# Binder design against an XRE family transcriptional regulator

Target sequence: MTKRVFEDIKAGLEEAIAIAQGDIGEARIHVPSSIDVRGLRKRLGLTQGQFADRYGFSIGAVRDWEQGRATPEGATRAFLLVIEREPEAVERALRAA

Starting binder sequence: SDADEARRREIERSLAIIRAKAESAQYLRERGPDDPDTRELIELYEEAVVAFKERVERLRAQQ

A model of the two together, with the target as the first chain:
Amino acid sequence: MTKRVFEDIKAGLEEAIAIAQGDIGEARIHVPSSIDVRGLRKRLGLTQGQFADRYGFSIGAVRDWEQGRATPEGATRAFLLVIEREPEAVERALRAA
Amino acid sequence: SDADEARRREIERSLAIIRAKAESAQYLRERGPDDPDTRELIELYEEAVVAFKERVERLRAQQ
């Protein structure tokens, strides 16, 4: 396992733990654990199509996430969390590719 | 209701995460190298399992 792969997995696990623990003290009503994809997209100033194109998602997936018909999981969820926390770093990385 | 359905989906997603993380921890215990980085990942996978189990219990208690 390379050091870079180790650090990526570790960061993802630490983030997952923090997300799970952030539900402490919530009301009896269901606490959403899904990423607010619509809010993220709007903060970036993108349409659904532009968001899908920039980050390599299908537009159908973006629509389903925003409507609550599906939840991002696995690597997709991890990438959305990175976009949410470090949008400028992601854009720099994608522009350099 | 929509809230009940969302809660059930979140419980199921959390259970899937628990299974995946437990499997990853077990794989590393059985097949991974005996070094500090691997031991740290095992501990983190197990911590994630615990955190999501507690999340499931909290979600179930919201009924």

Every structure and outcome here reflects a computational prediction of the interface, not a laboratory measurement.

## Round 1: A51->D and F52->Y

In binder helix 2, A51 grazes target I17, A20 and Q21, while F52 rests against target A16 and A20. As far as predicted binding goes, A51->D with F52->Y is detrimental, and the starting design remains the current lead. The variant cannot be placed reliably on the target. Both changes bring polar groups to a largely nonpolar patch, where shedding water may be costly.

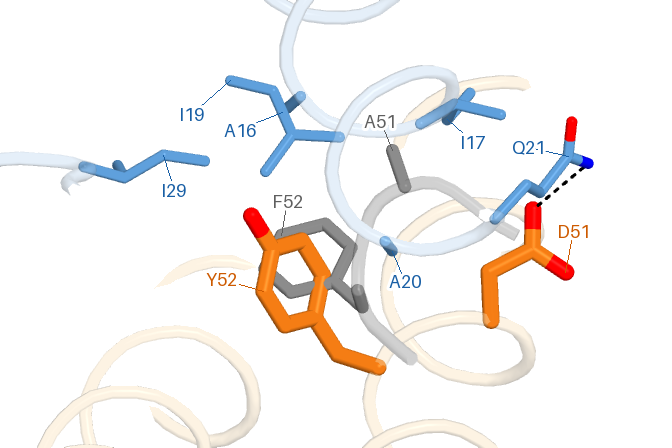
Binder changes A51->D and F52->Y near target A16, I17, A20 and Q21, with old side chains gray, new ones orange and target residues blue. In every panel, a dashed line is a polar contact in that particular model; only those that persist from model to model count as bonds in the text.

## Round 2: A48->I and A51->P

Binder A48 lies against target I17, one helical turn from the lightly engaged A51. Following A48->I and A51->P, the binder is predicted to bind much more weakly, and both are dropped. No dependable binding position emerges. Proline probably disrupts helix 2, and the branched isoleucine may crowd target I17.

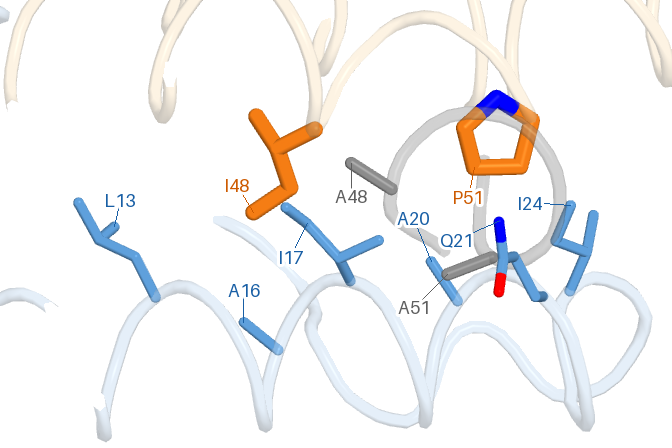
Binder changes A48->I and A51->P beside target I17, A20 and Q21.

## Round 3: E40->D and L41->V

On helix 2, binder E40 touches target F6 and forms a salt bridge with target K10, while L41 nestles among target M1, F6, I9 and K10. Together, E40->D and L41->V decrease predicted affinity and are not kept. The new contacts are uncertain, but both changes preserve chemical character while shortening the side chain, suggesting that reach matters here.

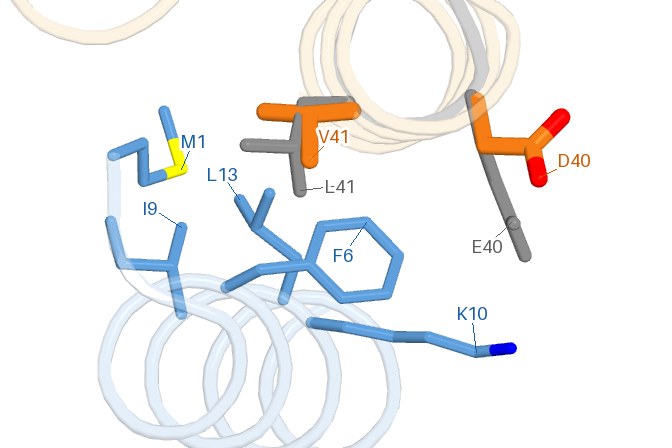
Binder changes E40->D and L41->V, overlaid on the earlier pose, with target F6, I9 and K10.

## Round 4: E12->R, K21->Y and Y45->R

In binder helix 1, E12 has no lasting target contact and K21 touches target L13. Y45, in helix 2, meets target I9 and L13. For modelled binding, the combination of E12->R, K21->Y and Y45->R is beneficial, and it becomes the current lead.

Binder Y21 now spans target L13, A16 and V82, and R45 retains target L13 while forming a salt bridge with target E86. R12 remains unengaged. The binder also shifts: its R13 gains a hydrogen bond to the target G56 backbone and contacts with F57 and F79, while its D37 loses a salt bridge to target K3. Broader aromatic packing and the new charge pair plausibly help, though no change is tested alone.

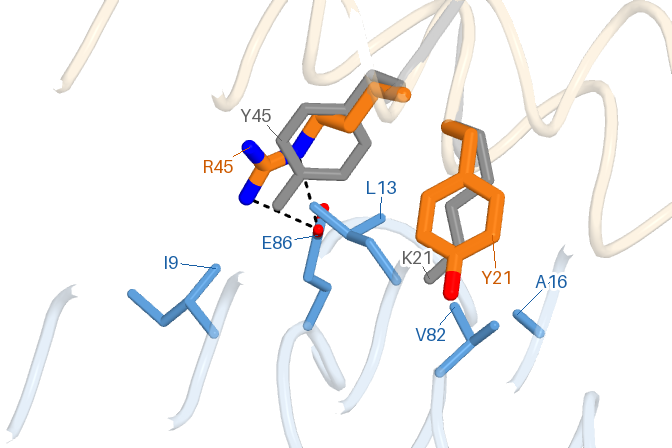
Binder changes K21->Y and Y45->R with target L13, A16, V82 and E86, the old binder overlaid on the new pose.

## Round 5: L41->W, E47->Y and R58->H

Along helix 2, binder L41 occupies the patch around target F6 and I9, E47 leans on target I17, and R58 hydrogen-bonds to the target A20 backbone. With L41->W, E47->Y and R58->H, the binder is expected to bind far more weakly, so the current lead stands. Its placement becomes unclear. Tryptophan may be too bulky for the leucine site, and histidine too short to replace arginine.

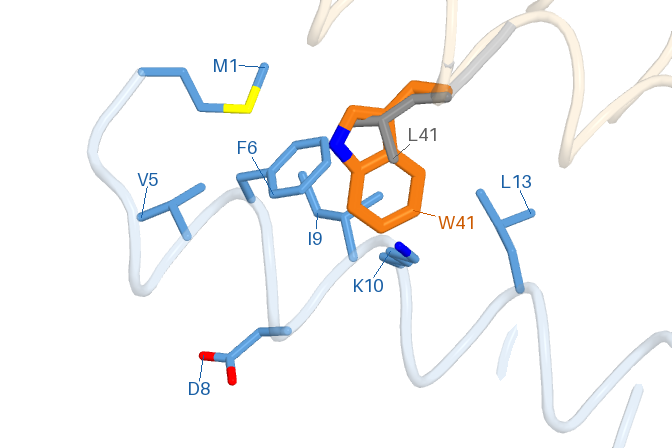
Binder change L41->W, overlaid on the earlier pose, among target M1, F6, I9 and K10.

## Round 6: A20->L and L41->F

Binder A20, in helix 1, sits against target A89 and V90, and L41 against target M1, F6, I9 and K10. The A20->L and L41->F changes sharply decrease computed affinity and are discarded. The prediction settles on no reliable arrangement. Both side chains stay hydrophobic but grow, so crowding at either site is a reasonable explanation.

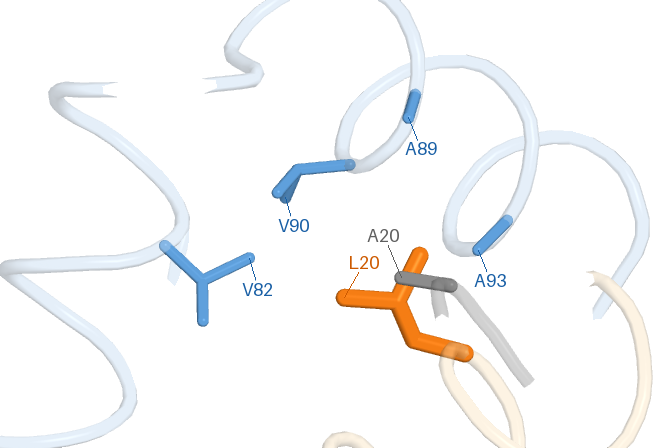
Binder change A20->L facing target V82, A89, V90 and A93.

## Round 7: R13->Q

Binder R13, in helix 1, contacts target F57 and F79 and hydrogen-bonds to target T76 and the G56 backbone. In terms of predicted binding, R13->Q is beneficial and joins the current lead. At this stage Q13 keeps only the packing against F79, so the contacts do not explain the gain. A smaller, neutral side chain may be cheaper to bury partly than a charged one.

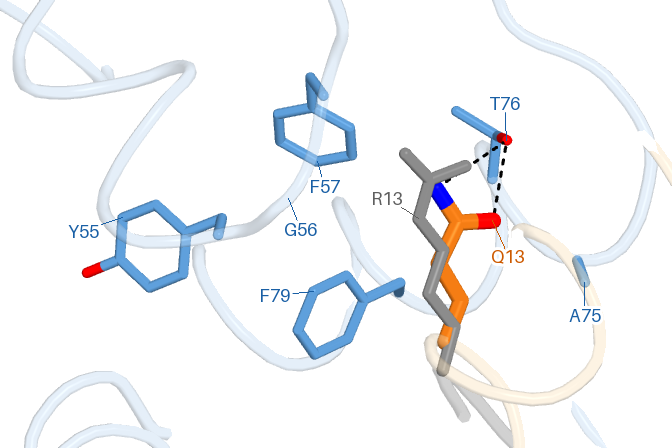
Binder change R13->Q near target G56, F57, T76 and F79.

## Round 8: E10->R

Binder E10, early in helix 1, rests on target A75. Following E10->R, the binder is predicted to bind more weakly, and glutamate stays. R10 finds no consistent partner on the target. Losing the A75 contact may contribute, as may the effect of charge reversal on a helix already rich in arginine.

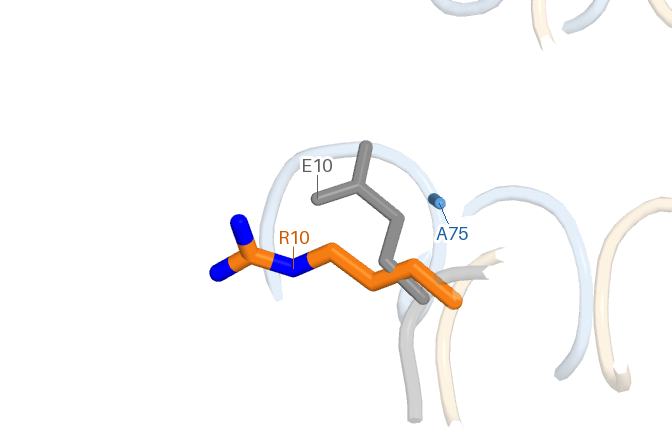
Binder change E10->R beside target A75.

## Round 9: L41->F and R58->Q

Binder L41 and R58 hold opposite ends of helix 2, at the target F6 patch and the target A20 backbone respectively. L41->F with R58->Q greatly lowers modelled affinity, and neither is retained. No trustworthy contacts can be assigned. Phenylalanine at 41 is shared with round 6, which hints at a poor fit for the ring, although glutamine could also forfeit the backbone hydrogen bond.

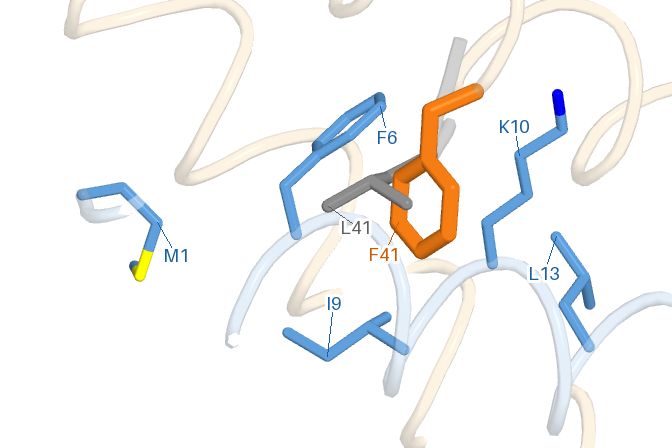
Binder change L41->F among target M1, F6, I9, K10 and L13.

## Round 10: E23->F and R55->Y

Binder E23, in helix 1, forms a salt bridge with target R92, and R55, in helix 2, touches target A20. As far as computed binding goes, E23->F with R55->Y is beneficial, and both enter the current lead.

F23 lies against target R92 and A93, and Y55 keeps the A20 contact. Elsewhere, binder Y21 reaches target E86 and binder L41 reaches target L13. Rings can cover alanine methyl groups and the aliphatic stem of arginine, which may outweigh an exposed salt bridge, but the two contributions cannot be separated.

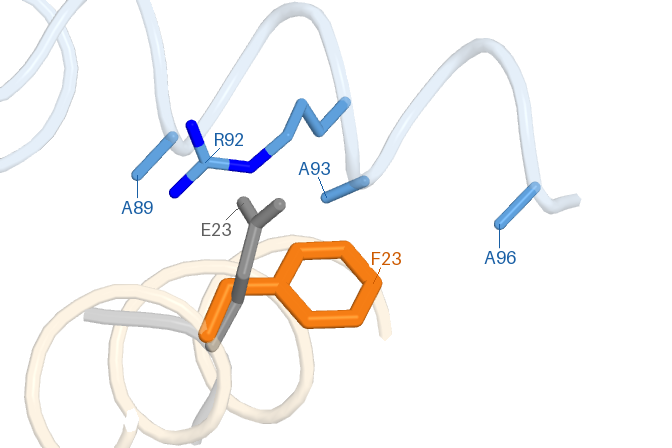
Binder change E23->F near target A89, R92, A93 and A96.

## Round 11: E10->A and E54->Q

Binder E10 contacts target A75, whereas E54, in helix 2, has no stable target partner. After E10->A and E54->Q, the binder is expected to bind more strongly, and this variant becomes the current lead. A10 only brushes A75 and Q54 stays unengaged, so direct contacts offer no explanation. Removing negative charge may ease the approach to a target with many acidic residues.

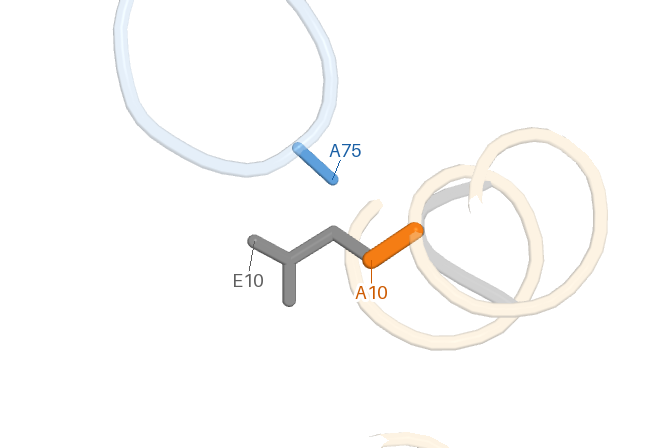
Binder change E10->A beside target A75.

## Round 12: Q13->I and S14->Y

In the current lead, binder Q13 packs against target T76 and F79 and hydrogen-bonds to both the side chain and backbone of T76. Its neighbor S14 skims target A75. Q13->I and S14->Y markedly decrease predicted affinity and are set aside. The complex is poorly defined. Isoleucine cannot make glutamine's side-chain hydrogen bonds, and tyrosine may not fit where serine does.

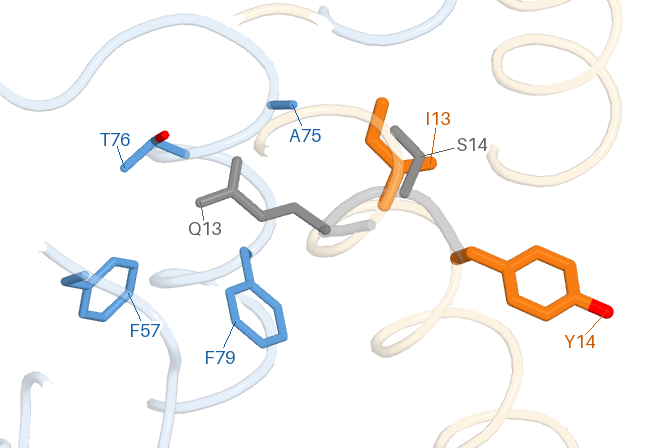
Binder changes Q13->I and S14->Y, overlaid on the earlier pose, with target A75, T76 and F79.

## Round 13: L41->V and F52->V

Binder L41 now touches target M1, F6, I9, K10 and L13, and F52 covers target A16, A20 and A78. For predicted binding, L41->V with F52->V is highly detrimental, leaving the current lead unchanged. No convincing placement is found. Valine probably underfills these hydrophobic sites, and its branching near the backbone is less favorable in a helix.

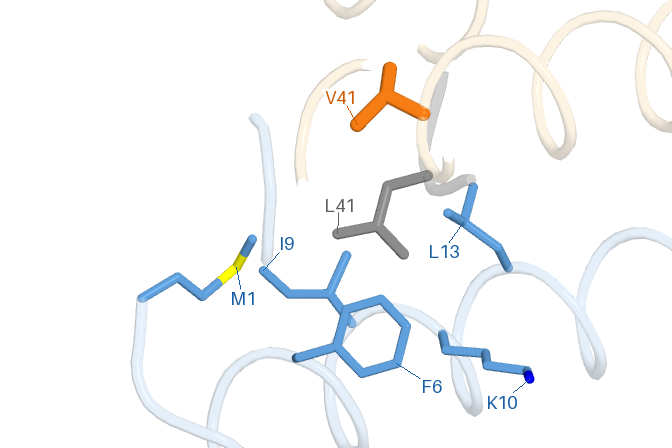
Binder change L41->V, overlaid on the earlier pose, with target F6, I9, K10 and L13.

## Round 14: D37->L, F52->Y and R58->A

Binder D37, at the start of helix 2, touches target F6. F52 covers the target's alanine patch, and R58 bonds to the target A20 backbone. Following D37->L, F52->Y and R58->A, modelled binding is much weaker, and all are rejected. The geometry is unresolved. Alanine cannot supply the hydrogen bond, and the tyrosine hydroxyl, also present in round 1, may suit the nonpolar patch poorly.

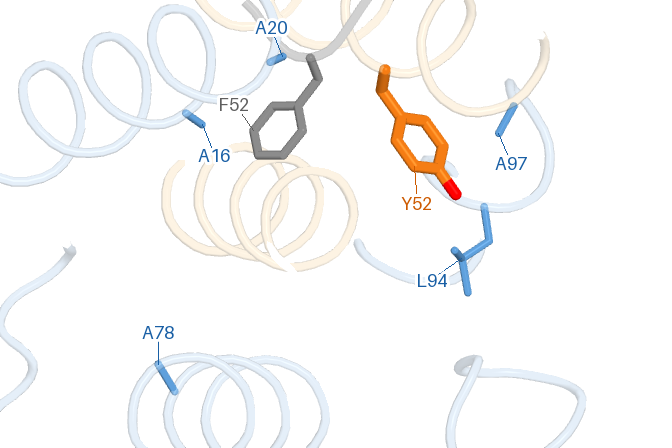
Binder change F52->Y near target A16, A20 and A78.

## Round 15: A10->P, Q13->W and L41->Q

Binder A10 lightly meets target A75, Q13 bonds to target T76, and L41 fills the target F6 patch. A10->P, Q13->W and L41->Q together cut computed affinity steeply and are not carried forward. The binder has no clear position, and each change is suspect: proline can distort helix 1, tryptophan replaces a compact amide with bulk, and glutamine puts a polar group among hydrophobic residues.

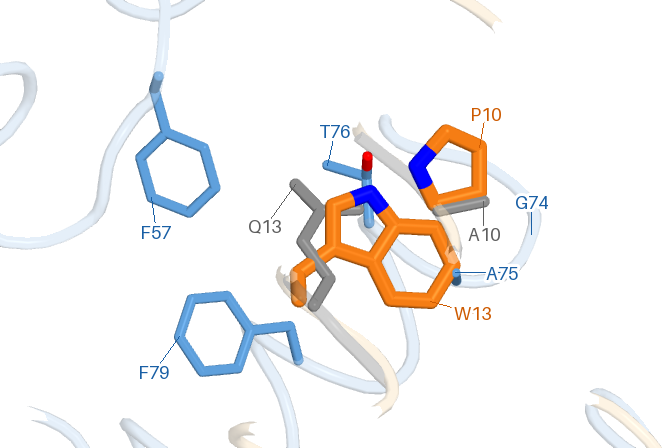
Binder changes A10->P and Q13->W, overlaid on the earlier pose, with target A75, T76 and F79.

## Round 16: A16->V, I17->V and R45->K

In helix 1, binder A16 touches target F79, and I17 touches target A78, F79 and V82. Binder R45 contacts target L13 and pairs with E86. As far as expected binding goes, the set of A16->V, I17->V and R45->K is detrimental, and the current lead holds.

V16 adds target L94, and K45 preserves both the L13 contact and the salt bridge. However, V17 retains only F79, and binder Y21 loses target E86. Reduced packing at position 17 is a plausible cause, though it is not isolated.

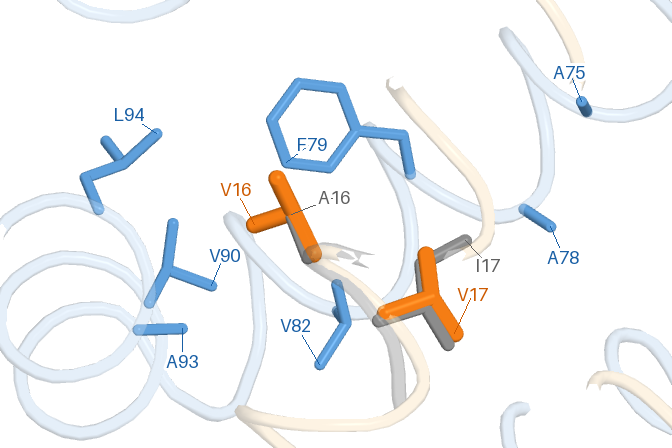
Binder changes A16->V and I17->V near target A78, F79, V82 and L94.

## Round 17: R19->E and A48->P

Binder R19, in helix 1, runs along target A93 and A97, and A48 faces target I17. With R19->E and A48->P, the binder is predicted to bind far more weakly, and neither change survives. The new interface cannot be read reliably. As in round 2, a proline within helix 2 probably disturbs the backbone, though the charge reversal may also contribute.

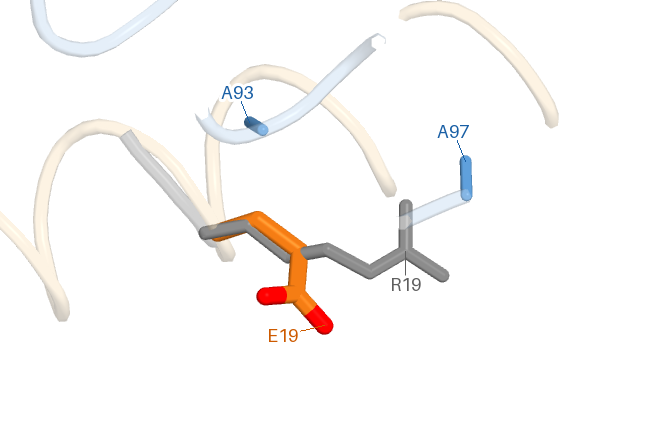
Binder change R19->E beside target A93 and A97.

## Round 18: A10->E, A16->I and Y55->F

Binder A10 is just within reach of target A75, A16 abuts target F79, and Y55 rests on target A20. A10->E, A16->I and Y55->F strongly decrease modelled affinity and are dropped. The binding position is uncertain. Isoleucine may overfill the space beside F79, which would fit the decline accompanying valine in round 16, but the restored charge and missing hydroxyl could matter too.

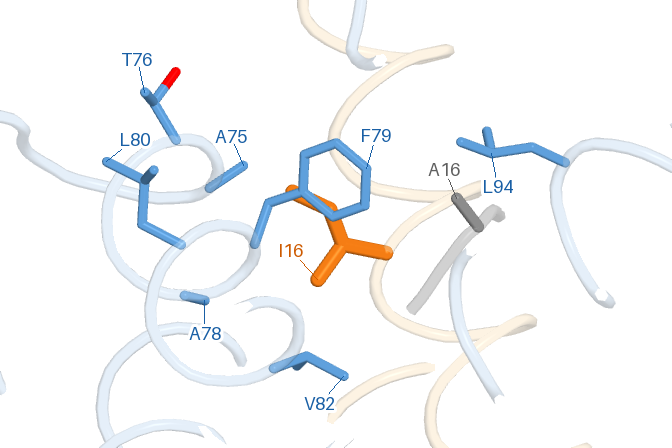
Binder change A16->I, overlaid on the earlier pose, with target F79, V82 and L94.

## Round 19: F52->V

Binder F52 spreads across target A16, A20 and A78. For predicted binding, F52->V alone is severely detrimental, and phenylalanine stays. No well-defined complex results. The small target alanines probably leave a hollow that a ring fills and valine cannot, a loss that could by itself account for round 13.

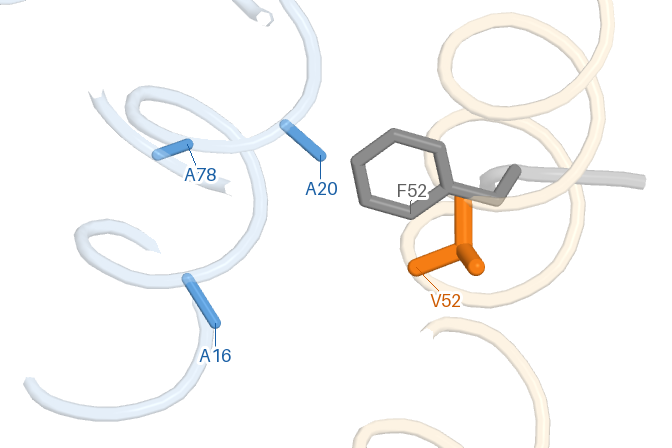
Binder change F52->V facing target A16, A20 and A78.

## The final design and what the target favors

The best design is the lead from round 11, with far better predicted binding than the start. It carries E10->A, E12->R, R13->Q, K21->Y, E23->F, Y45->R, E54->Q and R55->Y.

Final binder sequence: SDADEARRRAIRQSLAIIRAYAFSAQYLRERGPDDPDTRELIELREEAVVAFKQYVERLRAQQ

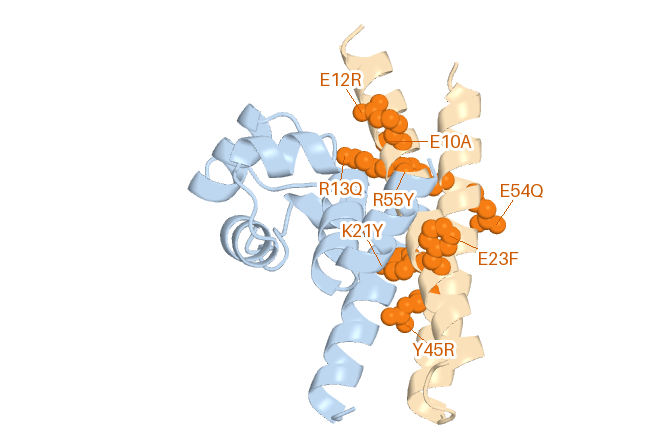
The final complex, with the target pale blue, the binder pale orange and side chains that differ from the start as orange spheres.

The predictions favor two intact helices presenting a closely fitted, mostly hydrophobic face. On binder helix 2, the clearest preference is phenylalanine at 52, over target A16, A20 and A78. Leucine appears to suit 41, beside target F6 and I9, although its replacements all come with other changes. On helix 1, the favored design has neutral glutamine at 13 against target T76 and F79, isoleucine at 17, and small residues at 16 and 20. Aromatics at binder 21, 23 and 55 extend the packing, while binder E40, R45 and R58 make polar links to target K10, E86 and the A20 backbone respectively.

The predictions disfavor valine at binder 52 and arginine at 10 or 13, each tested alone. Combined changes also argue against prolines in either helix, added bulk at 16 or 20, tyrosine at 52, and shorter, aromatic or polar replacements for L41.